Designing a nanobody against a MOSC domain-containing protein

The target is a MOSC domain-containing protein from Alphaproteobacteria.

Target sequence: MWTNPREEADERSPEARGPMMGQVAELWRYPVSSMAGEQLTVARVEAGGIAGDRIWGVLDEATGRIASPGREKHFIGVPRAHARIADGGVAVSVDGRSWAGPEDASMREALSTIFGFKPMLTPFDPVGSGGFRPRYEHAPIHLLTTAALRSLSRELPDSVIDTRRFRPNILVDWQDEDDAMPEKDWIGREIRIGDVVLRGTRPCGRCGFITIEQDRLPVDVEILRRVVQRHGRDFGIYCDVVIPGHVTTGATVVVA

Starting nanobody, numbered sequentially along the chain: EVQLQASGGGFVQPGGSLRLSCAASGAISSDYDEGWFRQAPGKEREFVSAIIGDGSTNHYYADSVKGRFTISRDNSKNTVYLQMNSLRAEDTATYYCAWGAADGEGDGWQYWGQGTQVTVSS

Structure prediction before any mutation:
């Protein structure tokens, strides 16, 4: 288990320390693993994470392999497609404007053009079934701060540093400047957002995914190099859900 | 499960060299990244070097070791190496190897070796 022995700032001197507070800047859900997701104004947080998050996968029909764009060049086109949840379930798009179900034949052809392989989109089987599951089992919540993004942007002024590269569920607006990744210190601690309580568990490790071209995000290998050099490739954290509920953009975030 | 065995540490004078090895065994899956970290007494564990991404061409180094340390991999032996040259007193630490896969949605460094001590002293 990772433990952080760092003493918090002296909490008994509040005028010298400021509170451990922020607010929800952005909420995200990624219904199809490896595809671009959707920004939300309200998210339902369940014991297993954001409702509707990473519930379908992309396979190469010819090989049966699950897409892993951060690991295999064959799959780097997948993040250019979009996914959302609509009344009829998961919907996908090549351009963010025309939407269809993930099994629609015309949509599969359009996706094939962008991906360079013929995709099959399939819902994940239940956890523990031994069936079709994500390449890596999903952490309930991925959390990132604006402080981490700003710190990285300052070191890489020619780079486009954008939330979508890192795929968090919750981006916390955090204005304290004394740490390049303050959420690292939240591991092992409770994070309260309205009625929801999370607990930080471990760092989120990064690979080549954060460098890949996405809509209006250019290829940028320097981003991974800097994250590795500064943070050992960690960027943001995973959290478990202690108390489920709803999270709204703008809600106060308190780290206990 | 995967087990990692780090070895090759020891005592060396300043300016000397050591080669660390990290051998993986057990239920090995493809697509691991490999890294080296170190921890001196009373200090936090810090990044030293890593191979991340497809192929062996993506090598990373902390600024404090660039030009002195070289990471390499022998895929046929499931072993990663750290060649440490021009060693200095501040390189004294326990060195840990780590393996893991990450795709922005996975764990970072999943497996850690027990460490091997490097001591640089006259």
């Amino acid at each position: 288990m990772w433990t952080n022995p760092r003493e918090e700032a002296d909490e008994r001197s509040p005028e010298a320390r400021g509170p451990m507070m922020g607010q929800v800047a952005e909420l995200w859900r990624y219904p199809v693993s490896s595809m671009a997701g959707e920004q939300l104004t309200v998210a339902r947080v369940e014991a297993g994470g954001i409702a509707g998050d990473r519930i379908w996968g992309v396979l190469d029909e010819a090989t049966g392999r699950i897409a892993s764009p951060g690991r295999e060049k064959h799959f780097i086109g997948v993040p250019r497609a979009h996914a959302r949840i609509a009344d009829g379930g998961v919907a996908v798009s090549v351009d963010g404007r025309s939407w269809a179900g993930p099994e629609d034949a015309s949509m599969r052809e359009a996706l094939s053009t962008i991906f360079g392989f013929k995709p099959m989109l399939t819902p994940f089987d239940p956890v523990g079934s031994g069936g079709f599951r994500p390449r890596y089992e999903h952490a309930p919540i991925h959390l990132l701060t604006t402080a981490a993004l700003r710190s990285l942007s300052r070191e890489l002024p020619d780079s486009v540093i954008d939330t979508r590269r890192f795929r968090p569920n919750i981006l916390v607006d955090w204005q304290d400047e004394d740490d390049a990744m303050p959420e690292k210190d939240w591991i092992g601690r409770e994070i309260r957002i309205g009625d929801v309580v999370l607990r930080g568990t471990r760092p989120c490790g990064r690979c080549g995914f954060i460098t890949i071209e996405q809509d209006r995000l250019p290829v940028d290998v320097e981003i991974l190099r800097r994250v590795v050099q500064r943070h050992g490739r960690d960027f943001g954290i995973y959290c478990d859900v202690v108390i489920p509920g709803h999270v709204t953009t703008g809600a106060t975030v308190v780290v206990a | 499960e995967v087990q990692l065995q780090a070895s090759g540490g020891g005592f060396v004078q300043p300016g000397g060299s050591l080669r660390l090895s990290c051998a993986a065994s057990g239920a090995i899956s493809s697509d691991y990244d490999e890294g080296w970290f170190r921890q001196a007494p009373g200090k936090e564990r810090e990044f030293v070097s890593a191979i991340i991404g497809d192929g062996s061409t993506n090598h990373y180094y902390a600024d404090s070791v660039k030009g002195r340390f070289t990471i390499s991999r022998d895929n046929s032996k499931n072993t990663v190496y750290l060649q440490m040259n021009s060693l200095r007193a501040e390189d004294t630490a326990t060195y840990y190897c780590a393996w893991g896969a990450a795709d922005g949605e996975g764990d970072g460094w999943q497996y850690w070796g027990q460490g091997t001590q490097v001591t640089v002293s006259s």

Every structure and binding outcome here comes from computation, with no experimental measurement behind it.

The first step is I52L, in the binder's CDR2, and predicted binding is reduced. Isoleucine and leucine both rest against target V228 and R233, and the mutant even adds a hydrogen bond from the backbone of binder G53 to target R71. The contacts do not explain the loss, though the branching of isoleucine may fit this surface better. The starting design remains the running best.

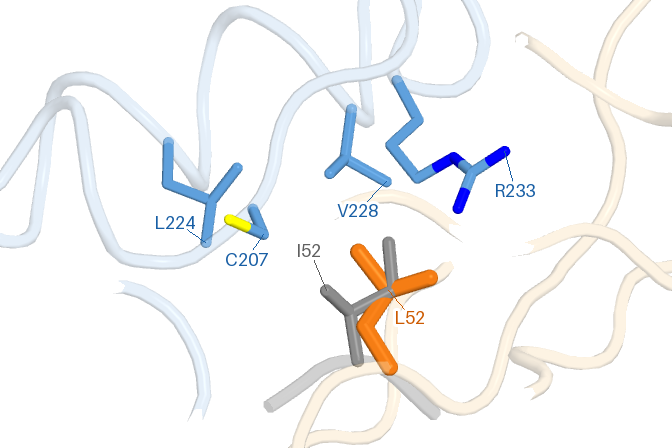
I52L beside target C207, L224, V228 and R233, with the old side chain in gray, the new one in orange and target residues in blue. The close-ups each come from a single predicted structure, whose polar contacts are dashed; some don't hold up in repeat predictions, and the text doesn't count them.

D31R, in CDR1, is expected to reduce affinity. Binder D31 forms a salt bridge with target R135, and its backbone hydrogen bonds to target R71. The arginine loses both interactions and only grazes R71, while binder G100 loses its backbone bond to target R233. A positive side chain is probably a poor match for two target arginines. D31 stays.

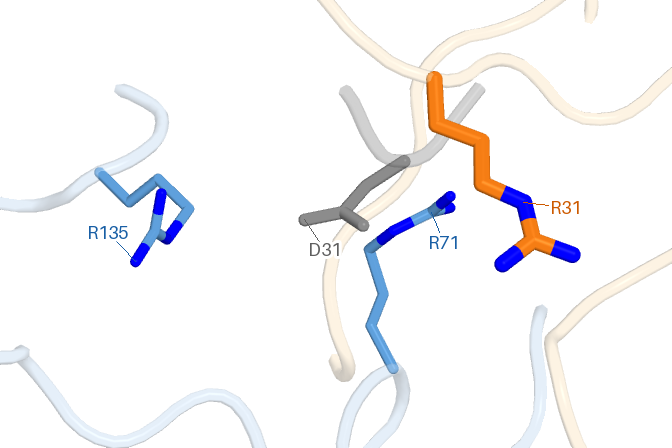
D31R, shown with target R71 and R135.

With D33E, also in CDR1, predicted affinity is far lower. Binder D33 makes salt bridges to target R71 and R233 and lies against the latter. Glutamate keeps the charge and adds one methylene group, but the mutant cannot be placed reliably on the target, so its contacts are unknown. Side-chain length may matter here as well as charge. The mutation is dropped.

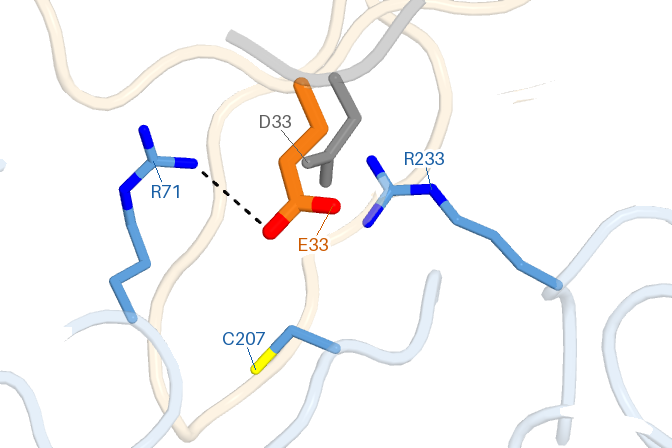
D33E, shown with target R71, C207 and R233.

A101R, in CDR3, is expected to enhance affinity. Both the alanine and the arginine contact target Y136, so no new partner accounts for the gain. One plausible reading is that the long, cationic side chain offers an aromatic ring more than a methyl group can. A101R is carried forward in the running best.

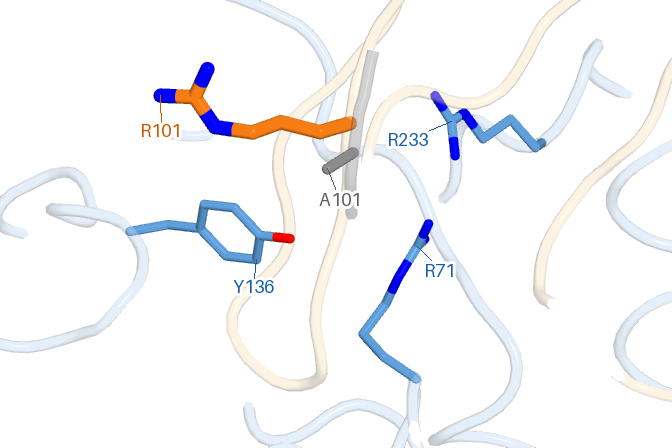
A101R among target R71, Y136 and R233.

Next door, A102M is predicted to destabilize the complex. In the running best, binder A102 only brushes the target. Methionine reaches target Y136, G205 and C207 and forms a backbone-to-backbone hydrogen bond with G205, but the nanobody shifts. Binder I52 trades target V228 for C207 and L224, while framework residues F37 and Y60 lose target G232 and V228, respectively. These disruptions may outweigh the local gains, and alanine is kept.

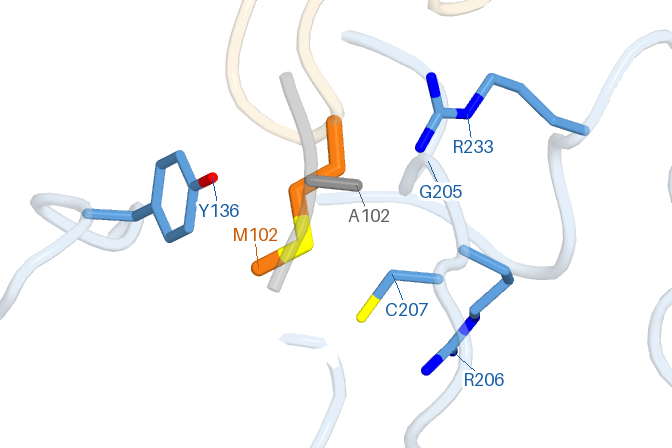
A102M with target Y136, G205, R206, C207 and R233.

The next step, G55I in CDR2, gives what is expected to be a stronger binder. Glycine has no lasting contact with the target, whereas isoleucine settles against target R71, E72, K73, I76 and I212. The two target isoleucines and the aliphatic stems of the charged residues offer nonpolar surface, and burying it is a likely source of the gain. G55I joins A101R in the running best.

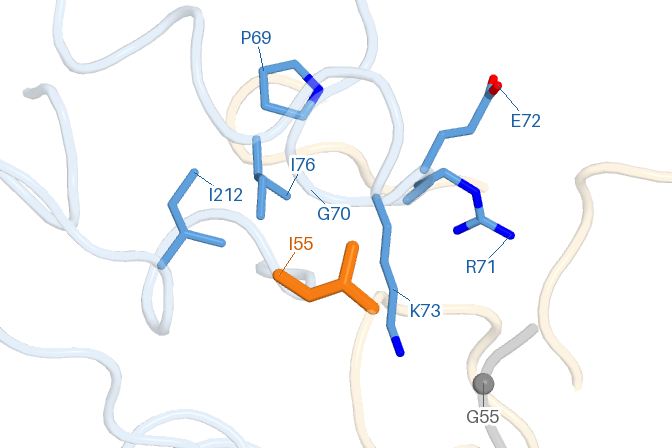
G55I, with the old binder laid onto the new pose, near target G70, R71, E72, K73, I76 and I212.

D33E is now tried on this updated background, and predicted binding is reduced. This time the glutamate can be placed, and it keeps the salt bridges to target R71 and R233 but lacks the close packing that aspartate has with R233. The penalty is smaller than before, yet both results suggest that the shorter acid fits these arginines better. D33 is retained.

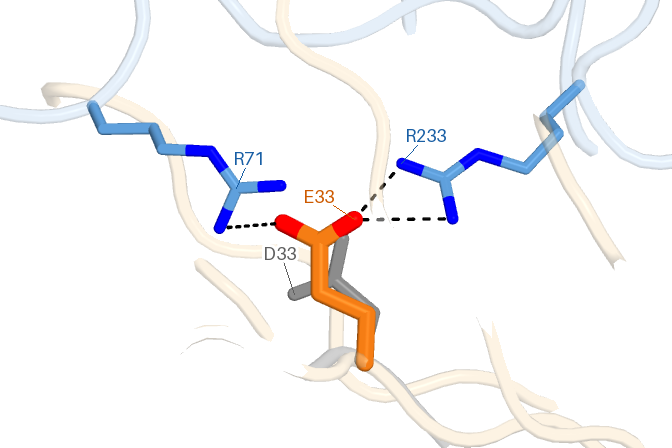
D33E beside target R71 and R233.

I55D makes what is expected to be a weaker binder. The aspartate touches target K73 and forms a salt bridge with it, but gives up the isoleucine's contacts with target R71, E72, I76 and I212. An ion pair apparently cannot replace broad nonpolar contact, even on a patch rich in charged residues. I55 stays.

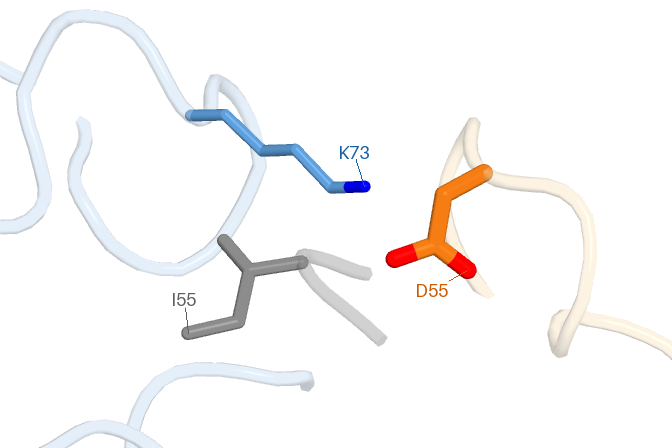
I55D beside target K73, with the old binder laid onto the new pose.

D107G, in CDR3, is predicted to stabilize the complex. The salt bridge to target R202 disappears, but the glycine backbone hydrogen bonds to the backbone of target G205 and takes over from binder G106 in bonding to target Y238. Binder E105 gains contact with target S33 and a bond to the S34 backbone, and binder I55 now also meets target G70. The conformational freedom of glycine probably lets the loop seat more closely. The running best now carries G55I, A101R and D107G.

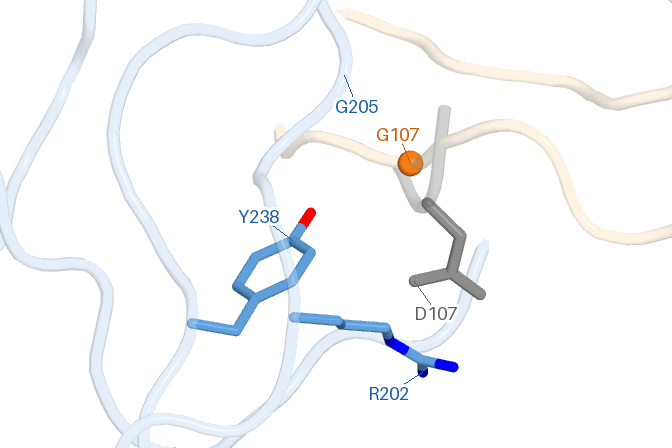
D107G with target R202, G205 and Y238.

Back in CDR2, I52W is expected to reduce affinity sharply. Tryptophan keeps the contacts with target V228 and R233 and adds L224. Elsewhere, binder G108 gains a backbone bond to target R233, but binder D31 loses its hydrogen bond to target Y136, A102 its backbone bond to target R71, and E105 its contact with target S33. The bulky ring may disturb how the other loops sit. Isoleucine, favored over both leucine and tryptophan, is kept.

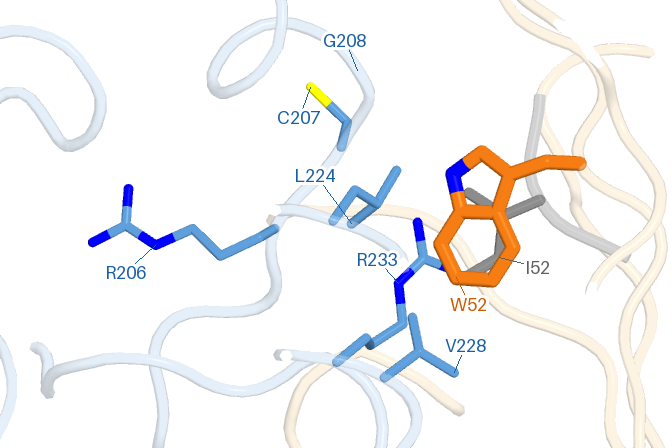
I52W among target R206, C207, G208, L224, V228 and R233.

A102M returns on the current running best, and predicted binding is essentially unchanged. Here the alanine has a backbone hydrogen bond to target R71, which methionine exchanges for contacts with target Y136, G205, R206 and C207. Binder G108 gains a backbone bond to target D234, but binder D31 loses its bonds to target R71 and Y136, and binder K66 approaches the like-charged target R225. Gains and losses seem to cancel, so A102 stays. The same mutation can fare differently once other positions have changed.

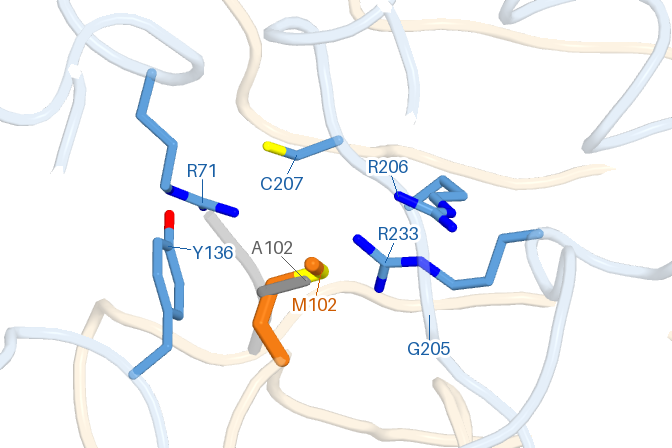
A102M with target R71, Y136, G205, R206, C207 and R233.

Predicted affinity is lower with G100D, in CDR3. The glycine makes only glancing contact with target R233, and aspartate turns this into a salt bridge. However, binder R101 comes away from target Y136, and binder D31 loses its hydrogen bonds to target R71 and Y136. Making room for the new charge pair appears to cost more than it returns, and the mutation is dropped.

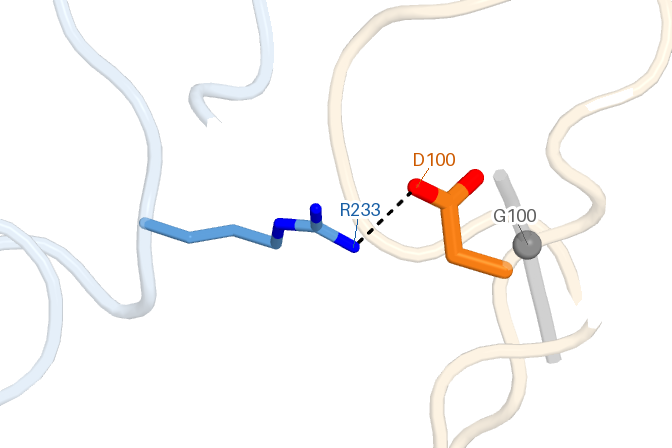
G100D beside target R233.

T57I, in CDR2, leaves predicted binding about the same. The threonine has no persistent partner, while isoleucine reaches target V221. This nonpolar contact may be too small or too exposed to matter, in contrast to the broad patch covered by binder I55. The running best keeps T57.

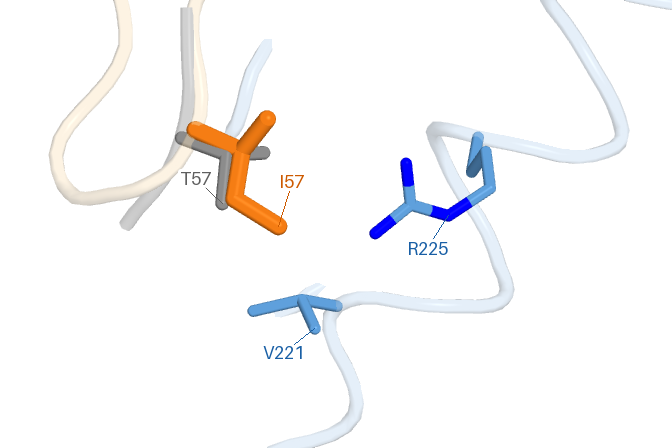
T57I near target V221 and R225.

At the same position, T57Q is expected to have little effect on affinity. Like threonine, glutamine finds no regular contact with the target. Binder D33 loses its packing with target R233, and binder I52 with target V228, without an evident penalty, which the contacts alone do not explain. The mutation is not adopted.

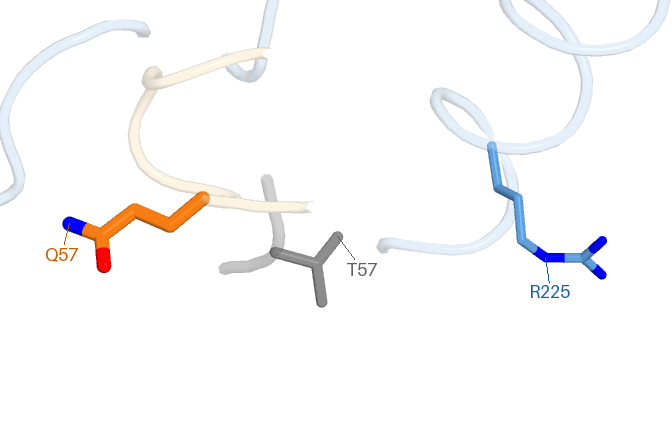
T57Q near target R225.

With T57S, predicted affinity holds roughly level. Serine lacks the methyl group of threonine, and neither residue engages the target consistently. Nonpolar, longer polar and smaller polar replacements all behave alike, which suggests that position 57 lies at the margin of the interface. Threonine remains.

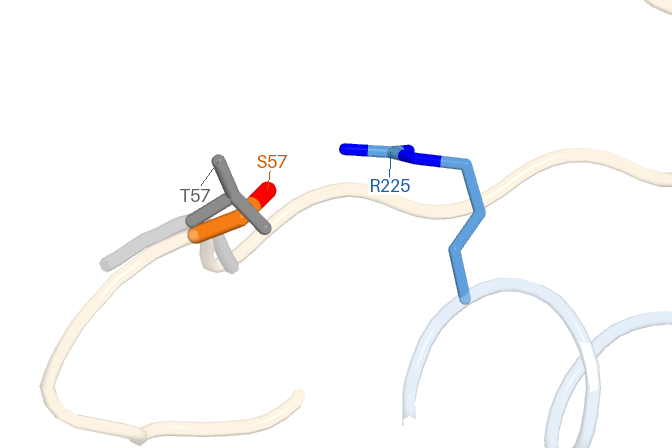
T57S near target R225.

D33A, in CDR1, is expected to make a much weaker binder. Alanine loses the salt bridges to target R71 and R233 and scarcely reaches R233. Binder D31 picks up a salt bridge to R71, and the backbones of binder R101 and A102 bond to R233, but the backbone bonds from D31 and A102 to R71 are lost, and binder I52 leaves target V228. Together with D33E, this points to a need for both the charge and the length of aspartate. D33 stays.

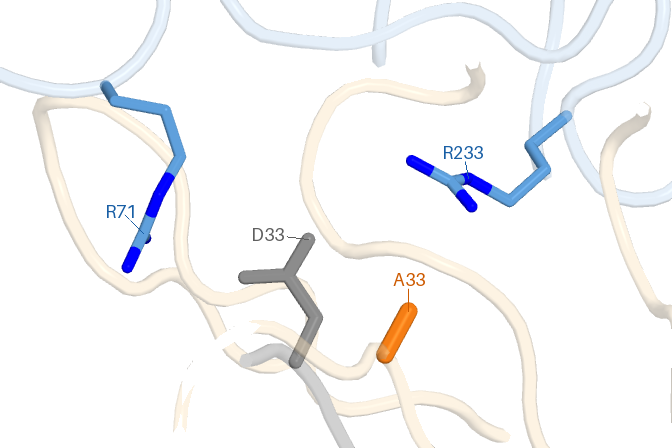
D33A beside target R71 and R233.

G100L, in CDR3, is predicted to destabilize the complex. Leucine lies against target R233, which glycine hardly reaches, and binder E105 gains contact with target Y136. Yet binder D31 loses its salt bridge to target R135 and its hydrogen bonds to target R71 and Y136. An acidic and a nonpolar side chain at position 100 both disrupt D31, so added bulk is the likely problem. Glycine is kept.

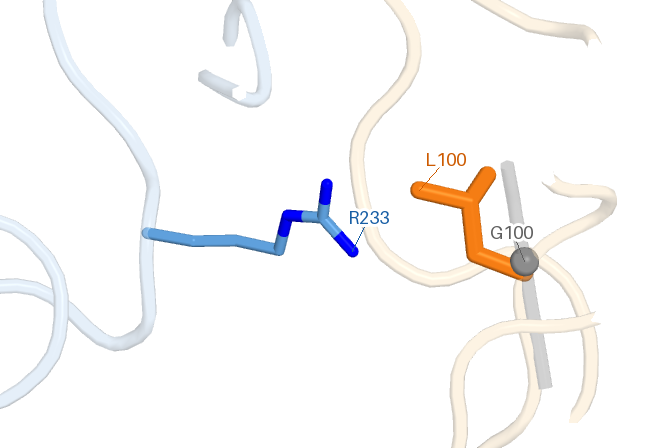
G100L beside target R233.

The best design overall carries G55I, A101R and D107G. Its predicted affinity is far higher than that of the starting nanobody, and its interface is modelled with confidence.

Final sequence: EVQLQASGGGFVQPGGSLRLSCAASGAISSDYDEGWFRQAPGKEREFVSAIIGDISTNHYYADSVKGRFTISRDNSKNTVYLQMNSLRAEDTATYYCAWGRADGEGGGWQYWGQGTQVTVSS

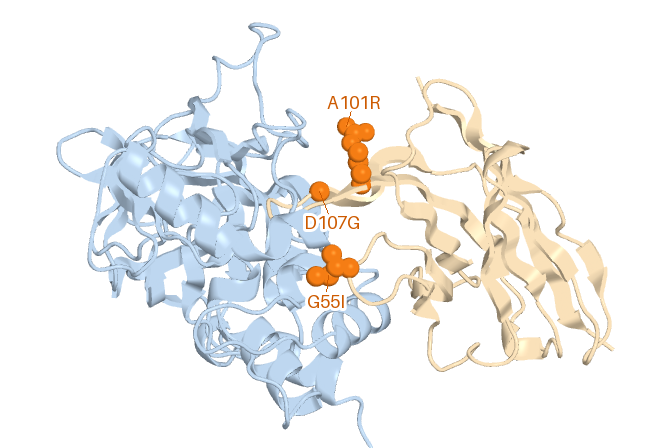
The whole final complex, with the target in pale blue, the binder in pale orange and the side chains that differ from the start as orange spheres.

The predictions favor a binder that meets this target's arginines with well-placed acids. Binder D33 pairs with target R71 and R233, and neither glutamate nor alanine can stand in for it. Binder D31 pairs with target R135, and binder E105 with target R54 and R167, although E105 is never varied.

Around these charges, the predictions favor isoleucine at binder position 52 against target V228 and R233, isoleucine at 55 over the patch containing target I76 and I212, and arginine at 101 beside target Y136. Glycine suits position 100, and also 107, where the backbone bonds to target G205 and Y238. Methionine offers no advantage over alanine at 102, and position 57 tolerates every replacement tried. The binder's aromatic residues F37, F47, Y60 and W109 cover the target stretch from L224 to R233, though no mutation tests their contribution.

The changes to avoid, by these predictions, are a positive charge at 31, a longer or uncharged side chain at 33, different branching or a large ring at 52, an acid at 55 and added bulk at 100. A new salt bridge or nonpolar contact should always be weighed against what the rest of the interface loses to accommodate it.